# Mutational analysis of a minibinder against a Streptomyces oxidoreductase

The target was a TIGR03618 family F420-dependent PPOX class oxidoreductase from an unclassified Streptomyces.

Target sequence: MFSEEVVALLSKRVTGVITTLLPDGSPHSVIAGVVIEGDELVSHTGPGARRLDNLRADPRINIIAIDPETPMRYLEVRGTAVIEETRGAELVQTFKDHAEKYDLPEEAGRVAPEATVVKIRVTPKKIGYHDLDPSRMGPERLQNRRS

Starting minibinder: GKSAAEQTLELFLEFVAKTTKLTKEQKKKRKKRRKKGDEDEDDDLDDELEALVNAAFVAAAAGIEGDAEVSARALEMLRELMEAINAFAARLRR

Backbone model:
């Protein structure tokens, strides 16, 4: 279960820096949208994204999400990912569900029956929430910066 | 007439369909270039396509979920991305 601070940050329609591992172990990063679904994080992309090939070979994933209201507040999630592809009728139904939520016309979901969208579902293993604003840091935290 | 959010969704779905097709075309061109030894160009093309797709997903989310001002700006950005993906497709087919 995500903490209230993490939920509050992610509910702001954030984008995150998503890092996956290339075959030689080098990091590869992109910016993509990230949302909460239950106890997991979800990001969507097209079927040709390099991070999909990376995740199929090595499921480790890292996500940095920066609060759009201040760069002093950010979240890091380390975890593993599974990939789910959505096509045709299933994709149309997904957009129909969004249309009902956002009061979109029903015909909007009929535009692209052949389209493919890929869901990356992330199971967190470690979550780091950071609020670096000095006005929100206690005196004890500032004292710990002594050399 | 159609709202900005409806136009955003329709244009986004058109974008996704086009990139699905381009992904298949890029895979076919990748096989041909690997026979010629042009693997570095494959990485650049893959990165460019991924960047365009990522930008479109971000713009679509903003256009569907934002207020009227945010949705209008997101729709304009998605139109620019559609022009960019059409240019990418033309370059891929040369």
């Amino acid at each position: 279960m995500f903490s209230e601070e993490v939920v509050a940050l992610l509910s702001k329609r954030v984008t995150g820096v998503i890092t996956t591992l290339l075959p030689d172990g080098s990091p590869h990063s992109v910016i993509a949208g990230v949302v909460i679904e239950g106890d997991e994080l979800v990001s969507h992309t097209g079927p040709g994204a390099r991070r999909l090939d990376n995740l199929r070979a090595d499921p480790r994933i890292n996500i940095i999400a920066i609060d759009p209201e201040t760069p002093m507040r950010y979240l890091e999630v380390r975890g593993t990912a599974v990939i789910e592809e959505t096509r045709g009728a299933e994709l149309v139904q997904t957009f129909k569900d969004h249309a009902e939520k956002y009061d979109l016309p029903e015909e909007a979901g009929r535009v692209a029956p052949e389209a493919t969208v890929v869901k990356i579902r992330v199971t967190p293993k470690k979550i780091g929430y950071h609020d670096l604003d000095p006005s929100r840091m206690g005196p004890e935290r500032l004292q710990n910066r002594r050399s | 007439g159609k709202s900005a959010a409806e136009q955003t969704l329709e244009l986004f779905l058109e974008f996704v369909a086009k990139t699905t097709k381009l992904t298949k075309e890029q895979k076919k061109k990748r096989k041909k270039r690997r026979k010629k030894g042009d693997e570095d160009e494959d990485d650049d093309l893959d990165d460019e396509l991924e960047a365009l797709v990522n930008a479109a997903f971000v713009a679509a989310a903003a256009g569907i979920e934002g207020d009227a001002e945010v949705s209008a700006r997101a729709l304009e950005m998605l139109r620019e991305l559609m022009e960019a993906i059409n240019a990418f497709a033309a370059r891929l087919r040369r």

All structures and binding effects were computed rather than measured, and may be mistaken.

## 1. D43->S/D47->K/E65->R

D43->S/D47->K/E65->R vs. the starting design, the first incumbent: predicted to bind far more weakly. The candidate could not be placed reliably on the target. In the incumbent, binder D43 and D47 formed salt bridges with target R50, and binder E65 with target R13. The mutations removed these acids and put positive charge at two positions facing arginine, probably turning attraction into repulsion.

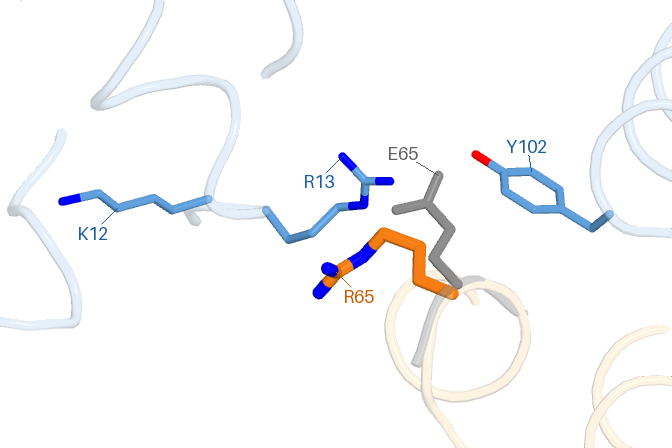
E65->R, overlaid on the earlier pose near target K12, R13 and Y102, with the old side chain gray, the new one orange and target residues blue. Dashes in these pictures mark polar contacts in a single prediction; the description keeps to bonds found in a majority of the models.

## 2. V16->D/E65->V

According to the structural model, V16->D/E65->V greatly decreased binding, leaving no dependable pose. Binder V16, on helix 1, had rested against target A115, a nonpolar contact poorly suited to aspartate. On helix 2, valine could not reproduce the salt bridge from E65 to target R13. Either change could have been responsible.

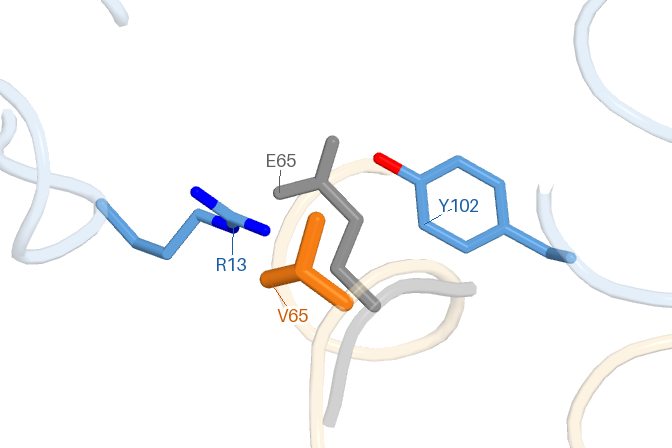
E65->V, overlaid on the earlier pose beside target R13 and Y102.

## 3. L13->A/L49->F

Introduced into the incumbent, L13->A/L49->F produced a large predicted gain in binding. Alanine at binder position 13 kept the contacts that leucine had made with target F95 and V111. On helix 2, L49 had lacked a steady partner, whereas F49 lay against target G48, whose missing side chain leaves room for a ring.

Helix 1 also gained contacts, from binder L9 to target A99 and L104 and from binder A5 to target L104, although binder V16 left target A115. The smaller residue at 13 may have let the helix settle closer, but the two mutations were not tested separately. This candidate became the incumbent.

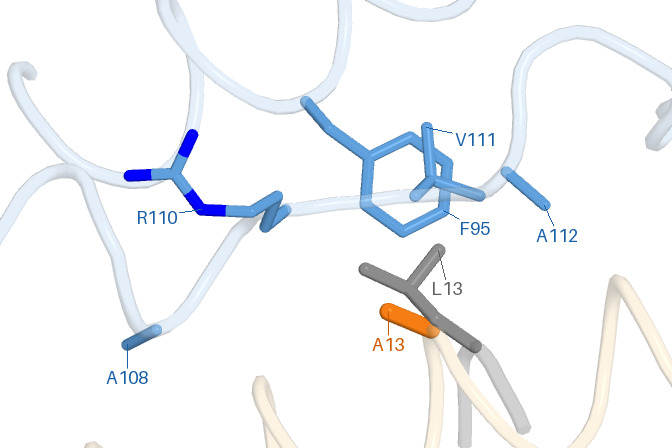
L13->A among target F95, A108, R110, V111 and A112.

## 4. L9->Q/N54->T/A62->M

L9->Q/N54->T/A62->M vs. the incumbent: far weaker in the prediction, with no well-defined complex. Binder L9 had occupied a hydrophobic patch formed by target F95, A99, L104, A108 and G109, where a glutamine amide would be costly to bury. Binder N54 had hydrogen-bonded to target T45, R51 and the I31 backbone, a network that threonine probably could not span. Binder A62 had only grazed target R13, so the effect of methionine there was unclear.

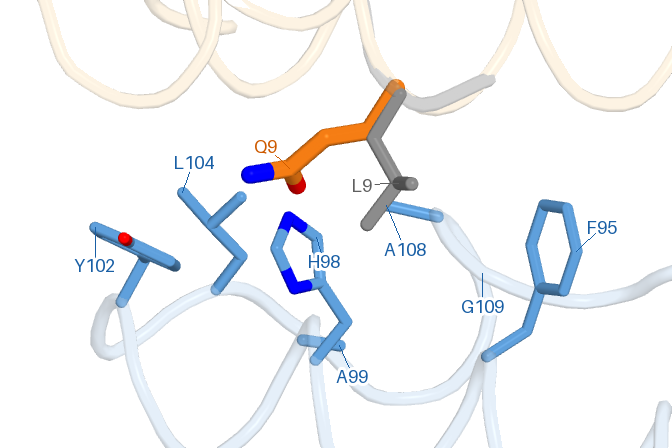
L9->Q, overlaid on the earlier pose among target F95, A99, L104, A108 and G109.

## 5. A5->R/T20->I/E50->D

According to the structural model, A5->R/T20->I/E50->D sharply decreased binding. No trustworthy pose emerged, so only the old contacts offered clues. Binder A5 had touched the nonpolar target L104, and binder T20 had hydrogen-bonded to the backbone of target T116, which an isoleucine side chain cannot do. Binder E50 had reached the backbone of target R50 and R51 while forming a salt bridge with R51. Aspartate kept the charge but may have been too short.

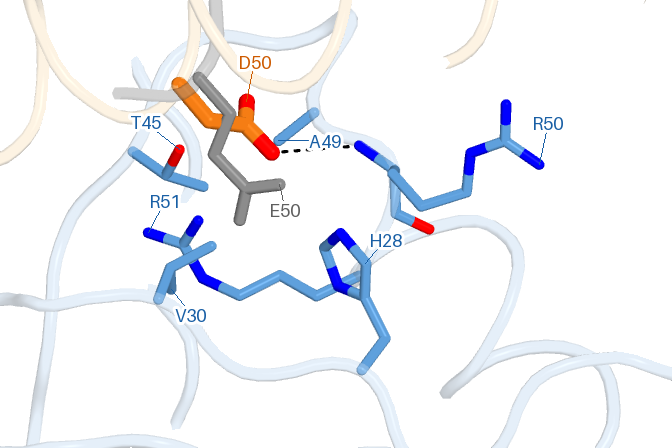
E50->D near target V30, A49, R50 and R51.

## 6. V16->I/T20->V/E50->D

Introduced into the incumbent, V16->I/T20->V/E50->D produced a large loss in predicted binding. Binder I16 added target G88 and V111 to the existing V117 contact, and helix 1 exchanged several other partners. However, binder V20, similar in shape to threonine but without its hydroxyl, lost the hydrogen bond to target T116. Binder D50 kept the bond to the target R50 backbone but lost V30 and its links to R51. The extra nonpolar contact apparently did not compensate for these polar losses.

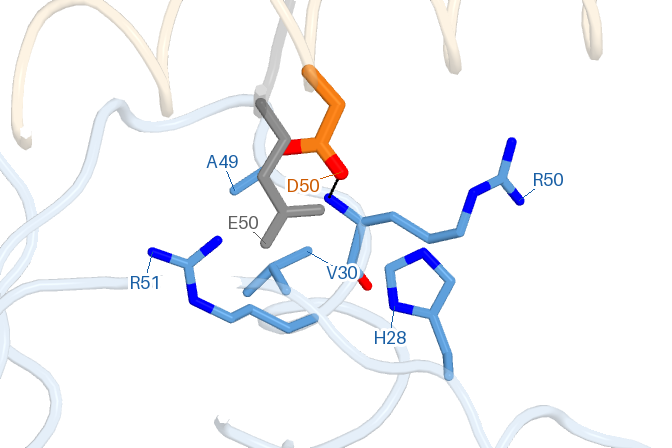
E50->D beside target H28, V30, A49, R50 and R51.

## 7. E6->A/L9->M/R30->K

E6->A/L9->M/R30->K vs. the incumbent: predicted to be stronger. Binder M9 retained all of leucine's partners and added target H98, suggesting that a longer, flexible hydrophobic chain fitted this patch well. Binder A6 touched target P105, as glutamate had, without bringing a charge to the proline ring. Binder K30 brushed target D53, where arginine had made no steady contact.

Binder A5 left target L104, and binder E10 lost a backbone hydrogen bond with target A108. The gain could not be assigned to one mutation, and the whole set was carried forward as the new incumbent.

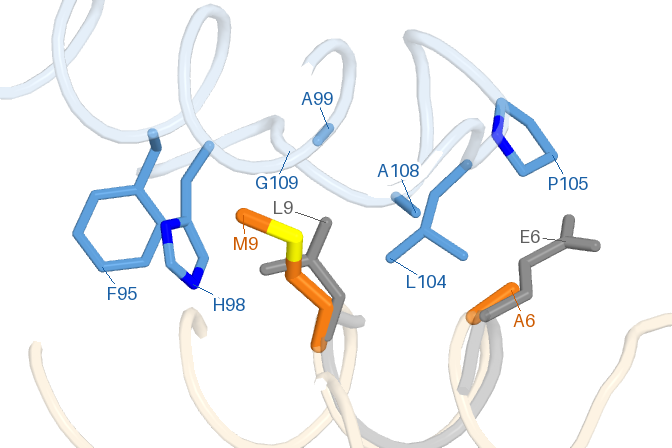
L9->M and E6->A with target F95, H98, A99, L104 and P105.

## 8. N54->D/A59->L/I85->L

According to the structural model, N54->D/A59->L/I85->L left binding essentially unaffected, and the incumbent was retained. Binder D54 kept the hydrogen bond to target T45 and formed a salt bridge with target R51, but lost the bond to the target I31 backbone. This looked like a trade of asparagine's hydrogen-bond donor for a charge. Binder positions 59 and 85 made no steady target contact before or after.

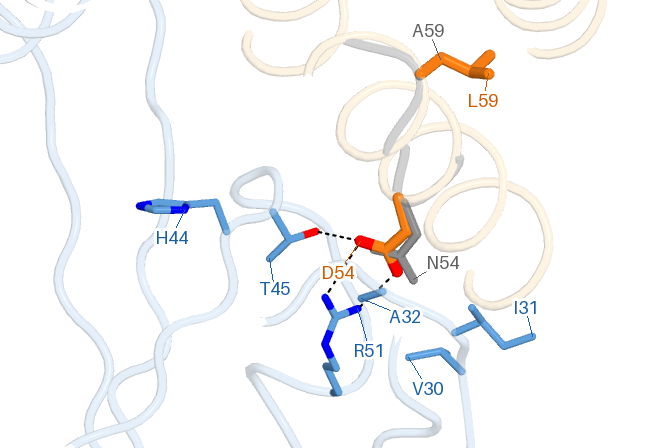
N54->D and A59->L near target I31, T45 and R51.

## 9. F15->H/I85->L

Introduced into the incumbent, F15->H/I85->L produced a severe predicted loss in binding, and the pose became uncertain. Neither binder residue had steadily touched the target, so the contacts did not explain this. Because I85->L had been tolerated in candidate 8, F15->H was the likelier cause, perhaps by disturbing the binder's own hydrophobic packing.

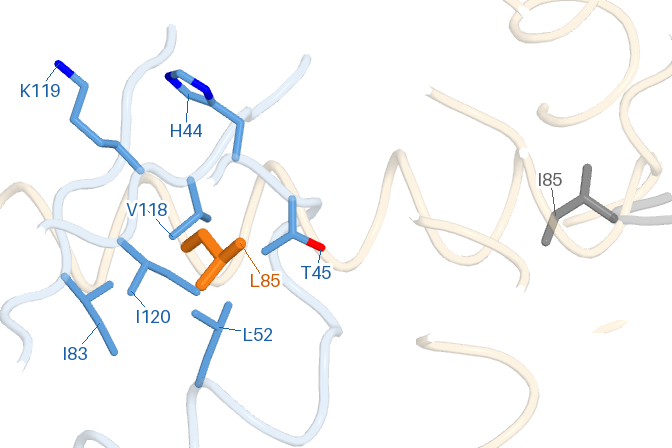
I85->L, overlaid on the earlier pose, with target H44, T45, L52 and V118 drawn.

## 10. Q7->L/D38->K

Q7->L/D38->K vs. the incumbent: about equivalent in predicted binding. Binder position 7, on helix 1, and position 38, in a loop, both stayed clear of the target. This probably explained why a polar-to-hydrophobic change and a charge reversal could be accommodated together. Neither was kept.

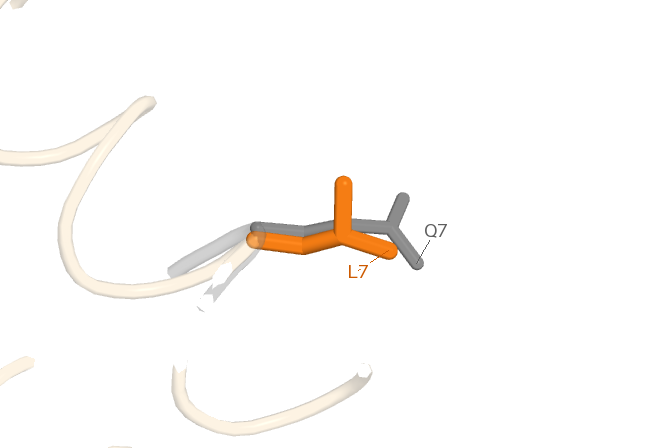
Q7->L, with no target residue close enough to be drawn.

## 11. R34->K/E39->G/N54->D

According to the structural model, R34->K/E39->G/N54->D decreased binding. Binder D54 again exchanged its bond to target I31 for a salt bridge with target R51. Binder positions 34 and 39 had no steady partners, yet nearby D43 lost its salt bridge and hydrogen bond to target R50. Glycine may have loosened the start of helix 2. Binder E50 also left target V30, while binder E65 gained a hydrogen bond to target Y102.

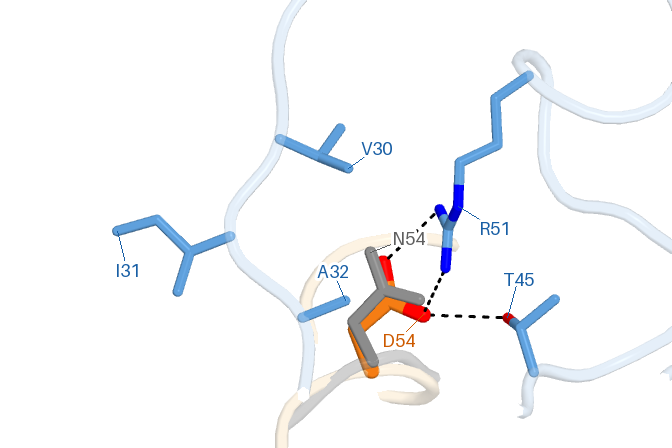
N54->D with target V30, I31, A32, T45 and R51.

## 12. Q7->L/N54->D

Introduced into the incumbent, Q7->L/N54->D produced a large loss in computed binding, although each mutation had appeared in a neutral candidate. Binder L7 remained away from the target, and D54 made the same exchange as before. This time binder E50 lost target V30 and its bond to the target R51 backbone, and binder T23 left target G48. A second carboxylate one turn from E50 may have competed for R51, although the neutral result of candidate 8 showed that any such cost depended on context.

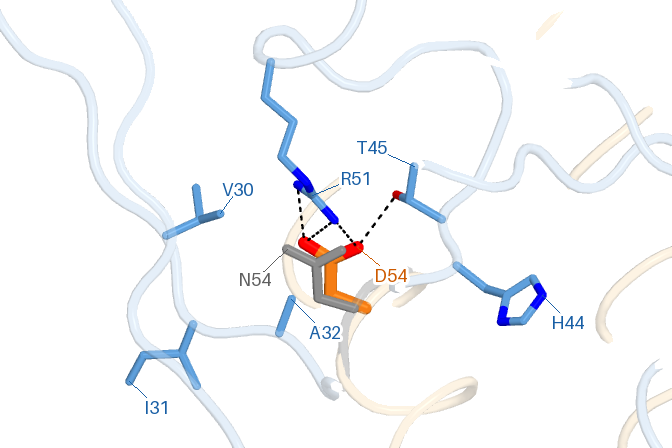
N54->D beside target I31, H44, T45 and R51.

## 13. D40->E/N54->D

D40->E/N54->D vs. the incumbent: much weaker, as modelled. Binder position 40 stayed acidic and without a steady partner. D54 again paired with target R51 and gave up target I31, while binder E50 lost the same contacts as in candidate 12 and binder M9 lost target G109. No candidate carrying D54 had improved on the incumbent, which suggested that the neutral amide was the more dependable choice.

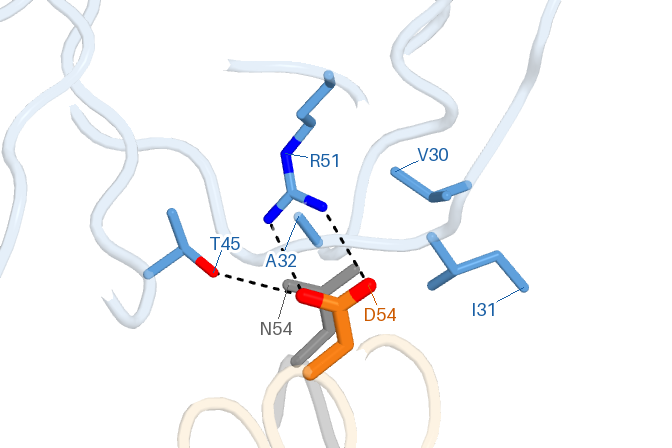
N54->D near target V30, I31, T45 and R51.

## 14. S3->R/T20->Y/A61->Q

According to the structural model, S3->R/T20->Y/A61->Q substantially decreased binding. Binder Y20 lay against target E114 and A115 but lacked threonine's hydrogen bond to the T116 backbone, its hydroxyl presumably being too far out. Binder R3 lost serine's faint contact with target L104, and binder Q61 skimmed target G33 instead of R13. Further off, binder M9 lost target G109, and binder E50 lost its bond to the target R51 backbone. Every replacement of T20 had accompanied a large predicted loss, though always alongside other mutations.

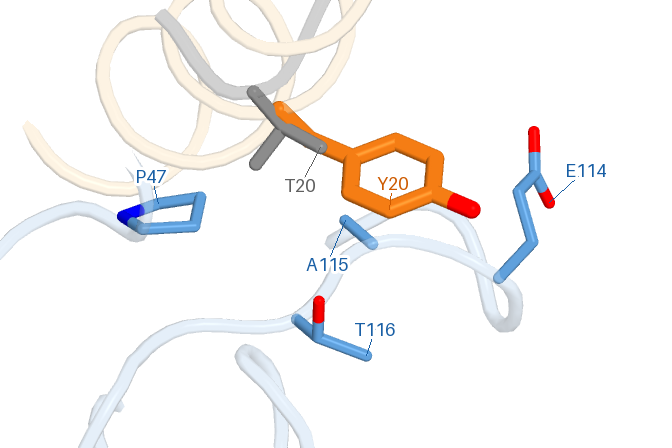
T20->Y with target P47, E114, A115 and T116.

## 15. F12->W/F49->T

Introduced into the incumbent, F12->W/F49->T produced a steep drop in predicted binding, with no reliable placement on the target. Binder F12 had rested on target F95, where the larger tryptophan may not have fitted. Threonine at binder position 49 removed the flat ring that had covered target G48, and it also favors helices less. The two effects could not be separated.

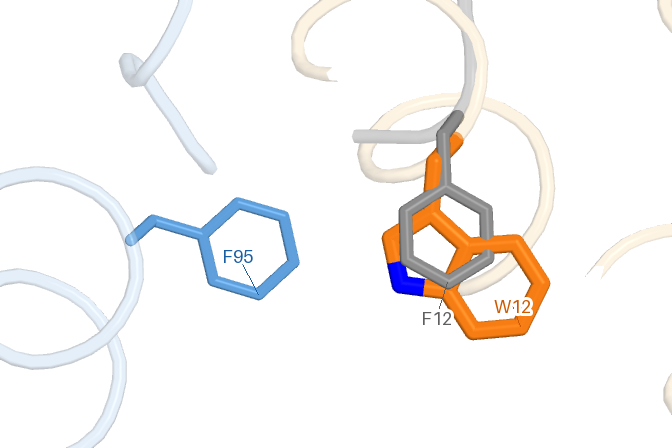
F12->W, overlaid on the earlier pose next to target F95.

## 16. A13->Y/V53->Y

A13->Y/V53->Y vs. the incumbent: expected to bind far more weakly. Binder Y13 kept target F95 and reached A108, G109 and R110, but lost V111. Binder Y53 pressed on target T45 and G46, which valine had scarcely reached, and binder N54 gained target A32. Meanwhile, binder M9 lost target G109 and binder T23 lost target G48. The rings may have propped the helices out of position, consistent with the earlier predicted gain when position 13 was made smaller.

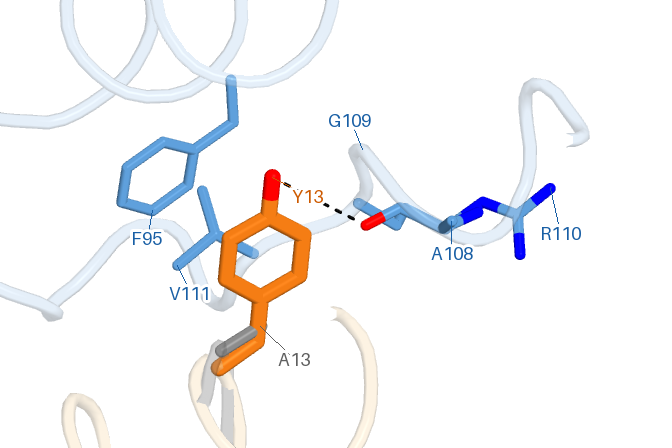
A13->Y among target F95, A108, G109, R110 and V111.

## 17. D43->P/E50->Q

According to the structural model, D43->P/E50->Q decreased binding. Binder P43 made only glancing contact with target R50, losing aspartate's salt bridge and hydrogen bond. Binder Q50 kept target A49 but bonded to the target P47 backbone in place of R50 and R51. New contacts from binder T23, F57 and E65 to target P47, G46 and Y102, respectively, apparently did not offset the removal of negative charge beside these arginines. The incumbent was retained.

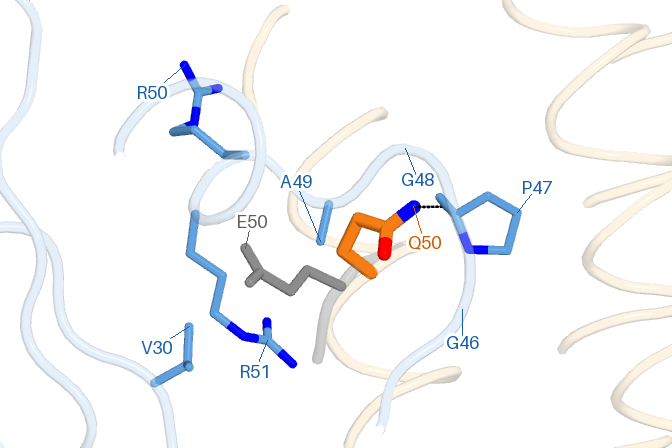
E50->Q near target P47, A49, R50 and R51.

## The final design and what the predictions favored

The best design overall was candidate 7, which carried E6->A/L9->M/L13->A/R30->K/L49->F relative to the start. It was predicted to bind far more strongly than the starting design, through a confidently modelled interface.

Final sequence: GKSAAAQTMELFAEFVAKTTKLTKEQKKKKKKRRKKGDEDEDDDLDDEFEALVNAAFVAAAAGIEGDAEVSARALEMLRELMEAINAFAARLRR

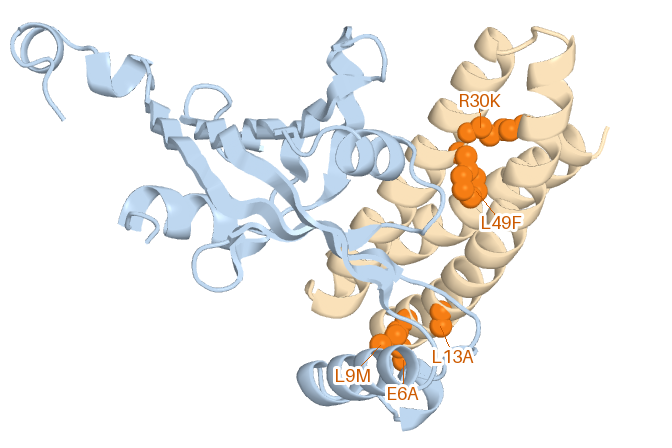
The final complex, with the target pale blue, the binder pale orange and side chains that differ from the start as orange spheres.

On binder helix 1, the predictions favored closely fitted nonpolar residues against the target surface around F95, L104 and V111: methionine at 9, phenylalanine at 12, and alanine at 6 and 13. Further along, they favored threonine at 20, whose short hydroxyl-bearing side chain reached the target T116 backbone.

On helix 2, they favored acids at binder positions 43, 46 and 47 for target R50, a full-length glutamate at 50 for target R51, and glutamate at 65 for target R13. Asparagine at 54 linked target I31, T45 and R51. Binder F49 covered target G48, while F57, never varied, lay against target H44, T45 and V117.

Since mutations were always tested in groups, these preferences remained inferences. The predictions argued against removing or reversing the acids facing target arginines, shortening binder E50, and replacing T20 or N54. They also disfavored polar residues at binder positions 9, 15 and 16, and bulkier rings at 12, 13 and 53.